The surface of ureidoglycolate hydrolase from Sordariomycetes that this nanobody covered was a patch of strands and loops, with hydrophobic and acidic side chains close together. All structures and binding effects were predicted, not measured.

Target sequence: MFTCASRALPRRLEAGVEREVFPVTVLERHPFTSQTFVPLRADPQSRYLVVVAPSLSPSAQDQQLPVPSSRPPGTIANRELPGRGLPDLKGLRAFIATTDQAVTYGAGTWHSPMVALGPADKAIDFFVFQFANEVSVEDCQEVLFGPSTVTIRLQPQSRASKL

Starting nanobody: EVQLVESGGGVVQPGGSLRLSCVASRITSIGGTEAWYRQTPGNQRDWLATISRRKRSVYADSVKGRFTVSRDNAKNTVYLQMNSLRPEDTALYYCRDMVRPYWGQGTLVTVSS

Predicted complex (target, then binder):
Amino acid sequence: MFTCASRALPRRLEAGVEREVFPVTVLERHPFTSQTFVPLRADPQSRYLVVVAPSLSPSAQDQQLPVPSSRPPGTIANRELPGRGLPDLKGLRAFIATTDQAVTYGAGTWHSPMVALGPADKAIDFFVFQFANEVSVEDCQEVLFGPSTVTIRLQPQSRASKL
Amino acid sequence: EVQLVESGGGVVQPGGSLRLSCVASRITSIGGTEAWYRQTPGNQRDWLATISRRKRSVYADSVKGRFTVSRDNAKNTVYLQMNSLRPEDTALYYCRDMVRPYWGQGTLVTVSS
């Protein structure tokens, strides 16, 4: 079980519009493992922020990422081993989810650690389960950012979808 | 409640070294990143370095190569090793948990002859 304490996001006034912002300090992924987070024991009004990014093609800048020493079963031998490729920040996406929604990160998906939204005295508990291949390989990568490098600006009340 | 306490500041000559400590009563399981900042009078706090629970680190350009952040998870302690110190490194140094932002009193570093 994983307990995620809620936080109020900082607000910024930009061009006369105040919006909540989330500074991305870390993105992580599991090249060989999918993870599912299922909200448990949460206020029904609680929400959480999901942040994901695709991977860039392998490059010289990603040599510090730990790459598995063995190829997982079923991978194509003429391809790069999984676990290369920094986050593609141009493709970064953010979504608000409710406690009625679970999230699954596919293997190799860059994502932020969970961000529960709300007053500081609230929390969301998650049941977490994972599916890994049969190879015992170190399966967590992280990329860290300085506090002003990557910032998500949430819409002021994402009411644009009037459904 | 988690409180971070900085220590290890003092007076050192230019070119010298100093190691700061940041101790927590308990590190929360959420976020799990700690950062060092410094502040001179009349200025904003400047970010210096961040370290993750898995000991990955990133540095501001101004200190890269001279400062090293590290952690001992068994002691709930984060360190800042400062080498090749310069007079412009004179500042009040702060440690911060990025999940629950809290500023302590800091620890003063003075670099002077």

Residues are numbered sequentially along each chain, without an antibody numbering scheme. Initially, the binder's CDR2 lay against target E28, C140, E142 and L144. Its framework residue W47 rested on target G146 and P147, and M98 of CDR3 on target T25. The starting design served as the current lead until a candidate outranked it.

## Candidate 1: S29V

Binder S29, in CDR1, only grazed target F2 and T3. With S29V, the binder was predicted to hold the target about as tightly. The pose shifted and valine made no lasting contact, suggesting a peripheral position. The replacement was not kept.

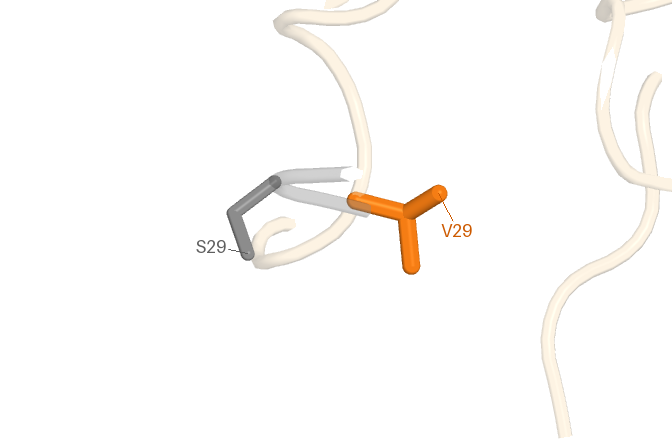
S29V, with the old binder laid onto the new pose, shows the old side chain in gray and the new in orange; target residues, blue in close-ups, are too distant to appear. Here and below, any dashes link polar atoms that lie close in one sampled model; the text goes by what most predictions agree on, which may be fewer bonds.

## Candidate 2: I51L/V58R

In CDR2, I51 brushed target L144 and V58 packed against it. In our computational screen, I51L/V58R was predicted to weaken binding, and it was dropped. No reliable pose emerged. A charged arginine may suit that hydrophobic neighbor poorly, but neither replacement was tested alone.

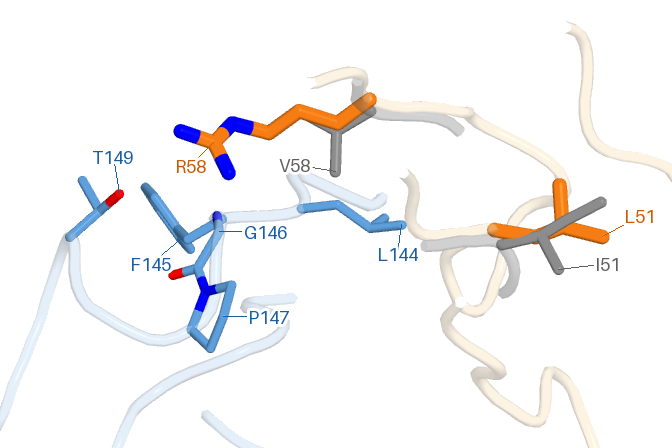
I51L/V58R is laid onto the earlier pose beside target L144, F145, G146 and P147.

## Candidate 3: I51Q/S57A

Both I51 and S57 of CDR2 lay at the fringe of target L144. The predicted effect of I51Q/S57A was weaker binding, so the current lead stood. The binder could not be placed confidently, and such faint original contacts do not explain the loss.

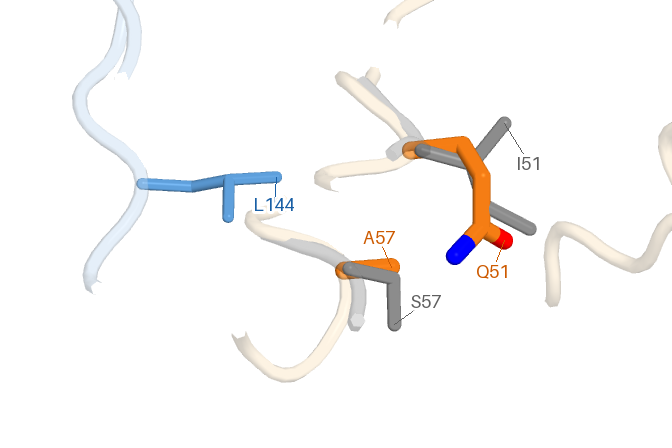
I51Q/S57A is laid onto the earlier pose near target L144.

## Candidate 4: R54Q

R54, in CDR2, formed a salt bridge with target E28 and packed on C140 and E142. The predicted outcome of R54Q was no real change in binding, and arginine stayed. In a shifted pose, glutamine hydrogen-bonded to the target's C140 backbone and still leaned on E142. The new bond may have offset the lost salt bridge.

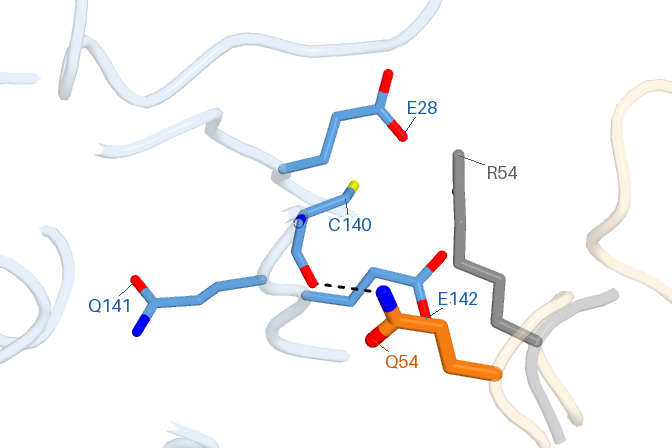
R54Q is shown with target E28, C140, Q141 and E142.

## Candidate 5: V99Y

V99, in CDR3, scarcely reached target R7. With V99Y, the modelled binder appeared to bind more tightly, and it became the current lead. Tyrosine packed on R7, probably because its broad ring could meet an arginine side chain that valine was too short to cover.

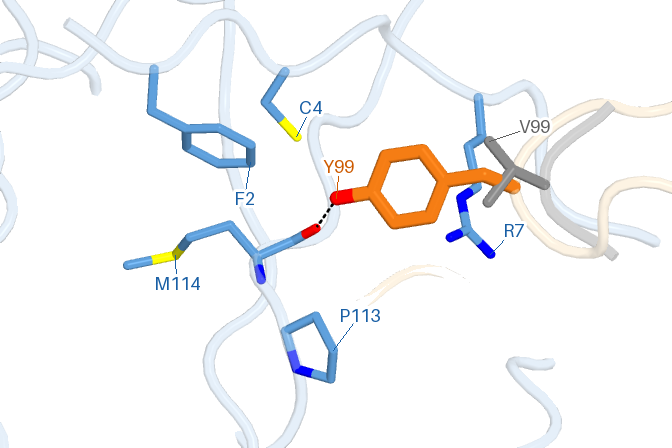
V99Y is shown with target F2, C4, R7, P113 and M114.

## Candidate 6: S52M/R54H

In CDR2, S52 hydrogen-bonded to target E142 and packed on L144. Binder R54 lay against target C140 and E142, now forming its salt bridge with the latter. S52M/R54H was predicted to weaken binding greatly and was discarded. No dependable pose was found. Losing both polar links to E142 is a plausible cause, though each replacement's share is unknown.

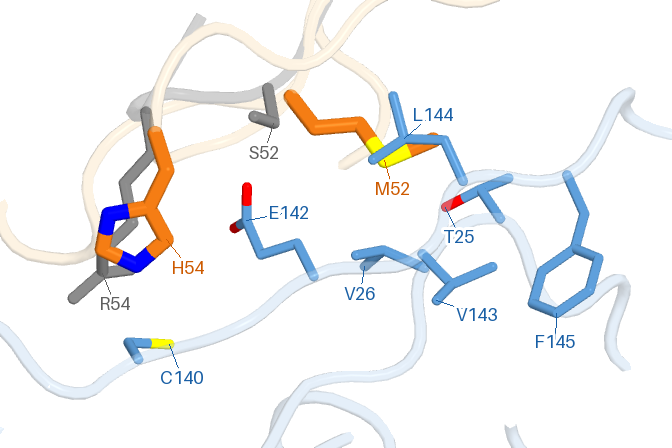
S52M/R54H is laid onto the earlier pose near target C140, E142 and L144.

## Candidate 7: V58G

V58 of CDR2 sat against target L144. The expected effect of V58G was much weaker binding, and valine stayed. The complex had no convincing pose. Glycine removes the hydrophobic side chain and loosens the backbone, and either could have undermined the packing on L144.

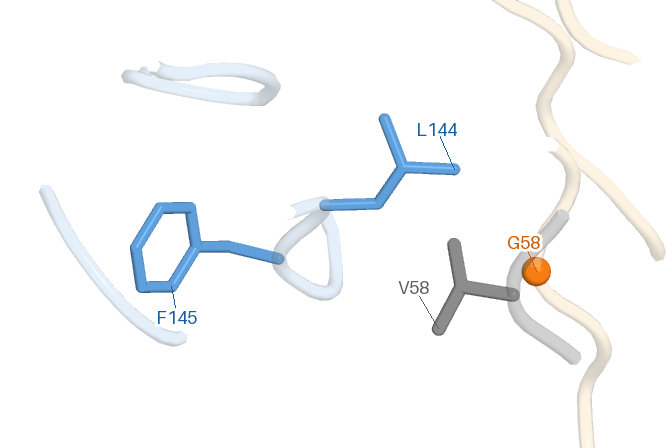
V58G is shown with target L144 and F145.

## Candidate 8: S52F

The small S52 of CDR2 met both target E142, through a hydrogen bond, and L144. The computed outcome of S52F was a large loss of binding, so it was rejected. The pose was unresolved. Phenylalanine lacks the hydroxyl and was probably too bulky for this space, as methionine may have been.

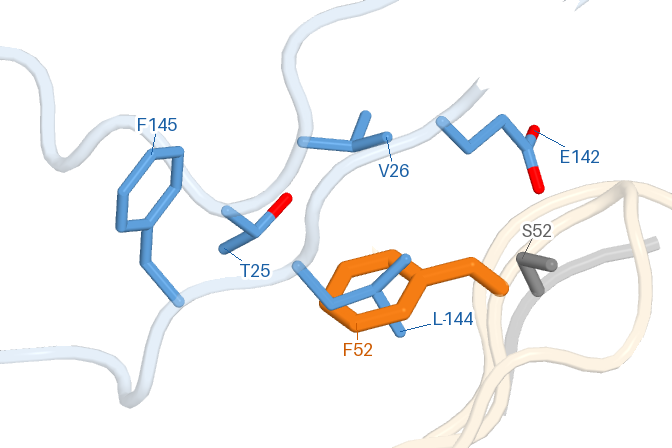
S52F is laid onto the earlier pose near target T25, V26, E142 and L144.

## Candidate 9: Y99I

The CDR3 tyrosine packed on target R7. With Y99I, the binder was expected to bind less tightly, and tyrosine was retained. The pose moved, and isoleucine, like the original valine, hardly reached R7. Hydrophobicity alone apparently could not stand in for the ring.

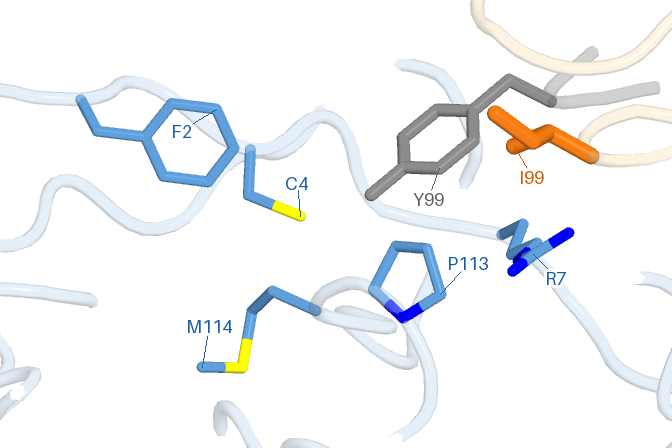
Y99I is shown with target F2, C4, R7, P113 and M114.

## Candidate 10: R54G/Y99N

Binder R54 lay on target C140 and paired with E142, while binder Y99 covered target R7. In our computational screen, R54G/Y99N was predicted to weaken binding, leaving the current lead in place. In an altered pose, glycine made a backbone hydrogen bond to target E142, and asparagine only skimmed R7 and P113. Packing thinned at both sites, so either could have been responsible.

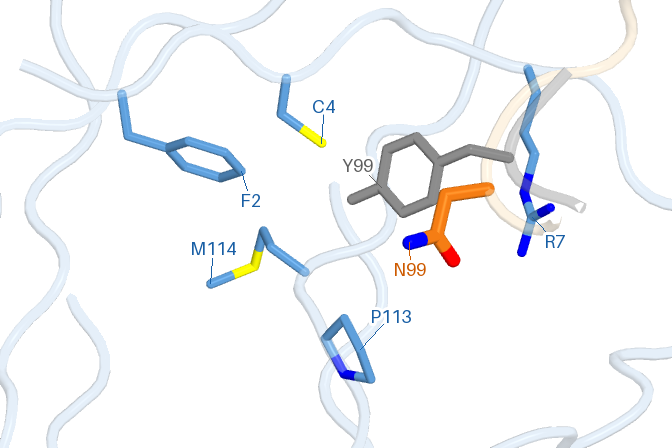
Y99N is shown with target F2, C4, R7, P113 and M114.

## Candidate 11: R54W/Y99E

Again the replacements fell on the binder's arginine beside target C140 and E142 and its tyrosine on target R7. The computed effect of R54W/Y99E was weaker binding, and neither was kept. The pose shifted, with tryptophan against target S136, C140 and E142 but no salt bridge. Glutamate, despite its complementary charge, merely brushed target R7 and P113. Losing the tyrosine ring may have mattered, though this pair cannot establish that.

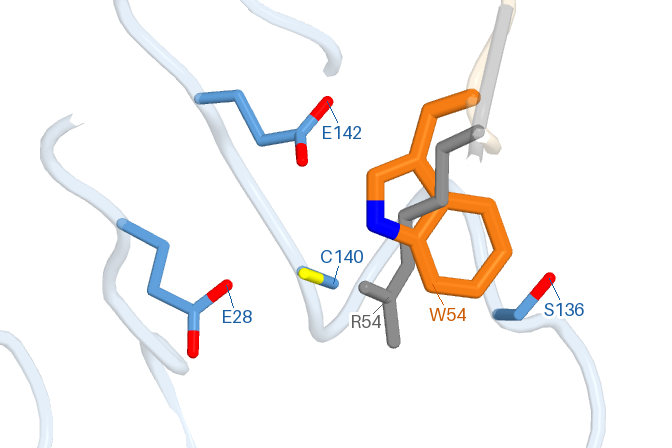
R54W is shown with target E28, S136, C140 and E142.

## Candidate 12: T50F

T50, in CDR2, made slight contact with target L144. The predicted outcome of T50F was a loss of binding, so threonine stayed. No trustworthy pose resulted. A large ring may have crowded the binder residues already gathered around that leucine.

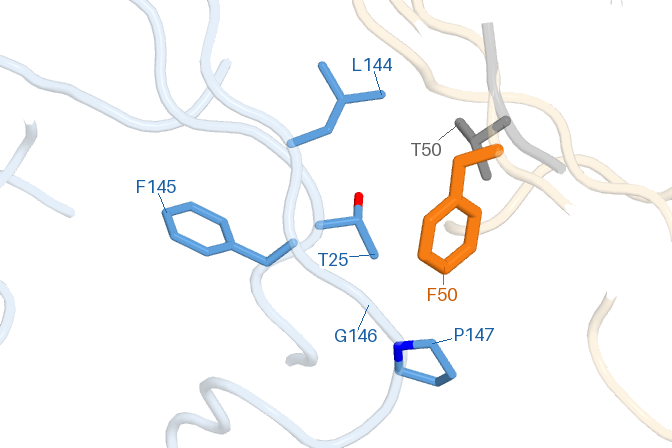
T50F is laid onto the earlier pose near target T25, L144, F145, G146 and P147.

## Candidate 13: T33L

T33, in CDR1, lightly touched target T25 and V26. With T33L, the modelled binder appeared to grip more tightly, and it became the current lead. Leucine packed on target T25, V26 and L144. Its longer, nonpolar side chain probably filled space that threonine had left open over these strand and loop residues.

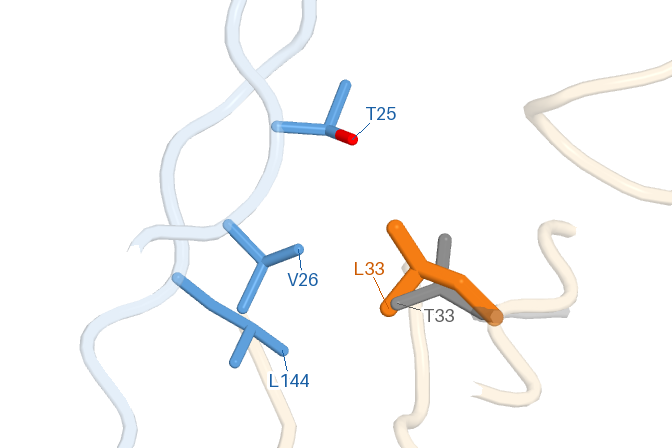
T33L is shown with target T25, V26 and L144.

## Candidate 14: S57T/P101F

S57 of CDR2 grazed target L144, and P101 of CDR3 had no persistent contact. S57T/P101F was predicted to strengthen binding, and both replacements entered the current lead. Threonine still only grazed L144, whereas phenylalanine packed on target L9, P10, F22 and P23, a hydrophobic cluster well suited to an aromatic ring. Elsewhere, binder Y99 gained packing on target P113, and binder L33 lost it on L144. The new ring offers a plausible explanation, but neither replacement was tested separately.

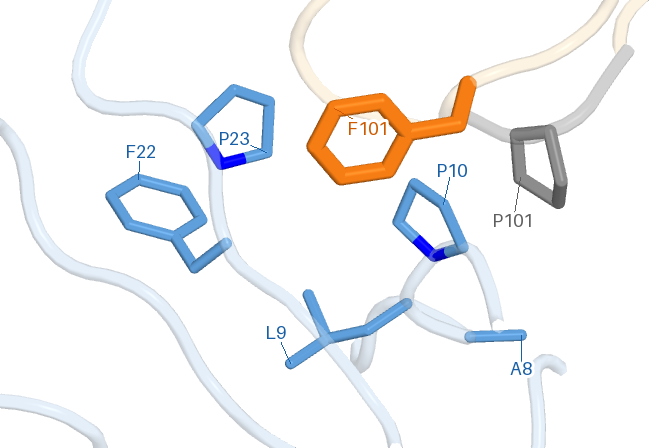
P101F is shown with target A8, L9, P10, F22 and P23.

## Candidate 15: E34M/R100F

E34 of CDR1 had no stable target contact, and R100 of CDR3 just reached target A8. The predicted effect of E34M/R100F was that binding became neither stronger nor weaker, and the pair was not kept. Methionine found no steady partner, while phenylalanine packed on target R7. Binder L33 gained packing on target T25, but binder Y99 lost it on P113, so the changes may have cancelled.

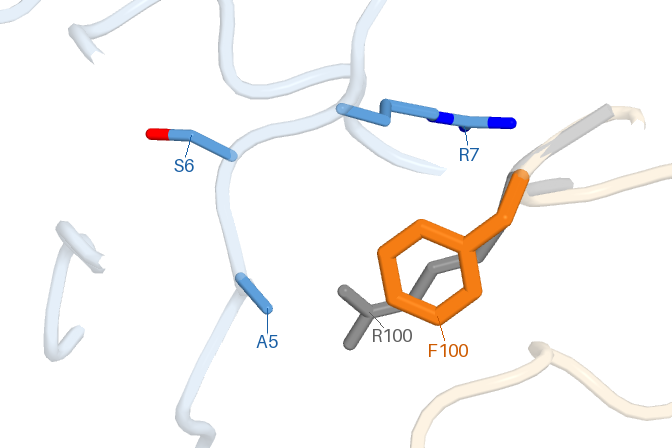
R100F is shown with target A5, S6 and R7.

## Candidate 16: V58L

V58 of CDR2 still rested on target L144. The computed outcome of V58L was essentially unchanged binding, and valine remained. Leucine packed on target L144 and F145, while binder S52 lost its packing on L144. Unlike glycine, leucine preserved a hydrophobic contact, but its extra reach seemed to bring no net benefit.

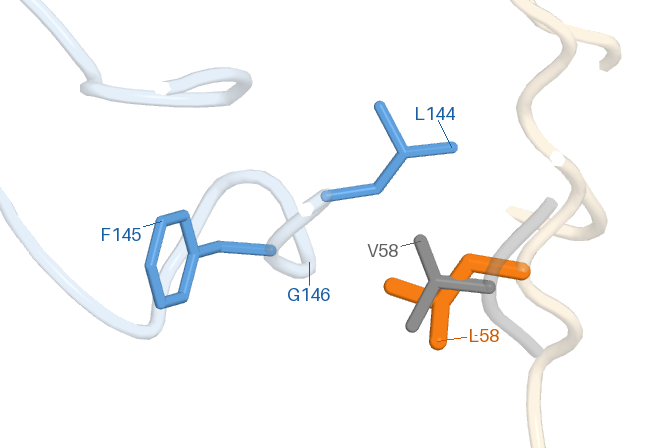
V58L is shown with target L144, F145 and G146.

## Candidate 17: S52G

S52 of CDR2 supplied a hydrogen bond to target E142 and packing on L144. With S52G, the binder was predicted to bind less tightly, and serine was retained. Glycine had only faint contact with either residue, although binder R54 gained a backbone hydrogen bond to E142. Since both shrinking and enlarging serine fared worse, its size and hydroxyl probably mattered together.

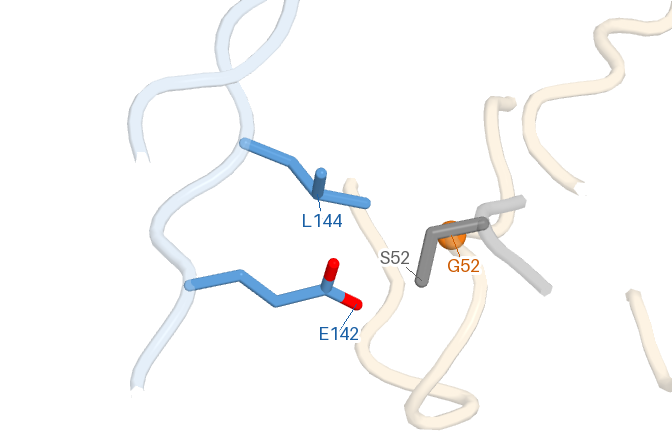
S52G is shown with target E142 and L144.

## The resulting design

The best design overall carried T33L/S57T/V99Y/P101F. It was predicted to bind far better than the starting nanobody, with moderate confidence in the modelled interface.

Final sequence: EVQLVESGGGVVQPGGSLRLSCVASRITSIGGLEAWYRQTPGNQRDWLATISRRKRTVYADSVKGRFTVSRDNAKNTVYLQMNSLRPEDTALYYCRDMYRFYWGQGTLVTVSS

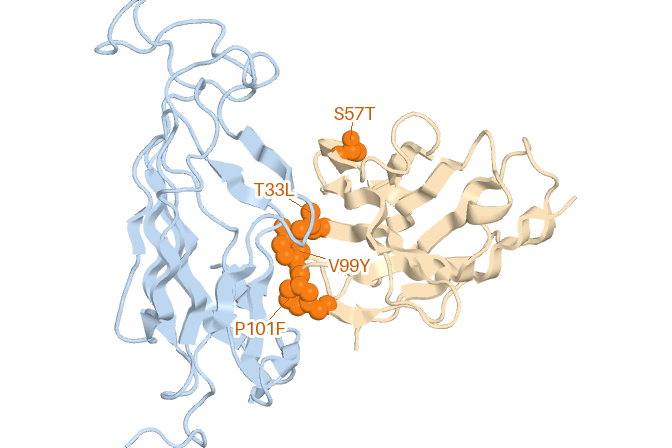
The final complex shows the target in pale blue and the binder in pale orange, with side chains that differ from the start as orange spheres.

In this model, binder T50, S52, R56 and V58 surrounded target L144, and framework W47 covered target G146 and P147. Around that center, the predictions favored a small polar serine at binder position 52, bonded to target E142, and valine or leucine at 58. At 54, arginine paired with target E142, although glutamine had served about as well in the starting design.

Farther out, the predictions favored leucine at binder position 33 against target V26, and tyrosine at 99, which packed on target P113 and made a backbone hydrogen bond to R7. Phenylalanine at 101, introduced alongside threonine at 57, covered target L9, P10, F22 and P23.

The predictions argued against bulky side chains at binder positions 50 and 52, glycine at 52 or 58, and giving up the ring at 99. Both candidates that altered I51 also fared worse, though each carried a second replacement. Overall, the predictions favored preserving the close fit of CDR2 while adding hydrophobic or aromatic reach from CDR1 and CDR3.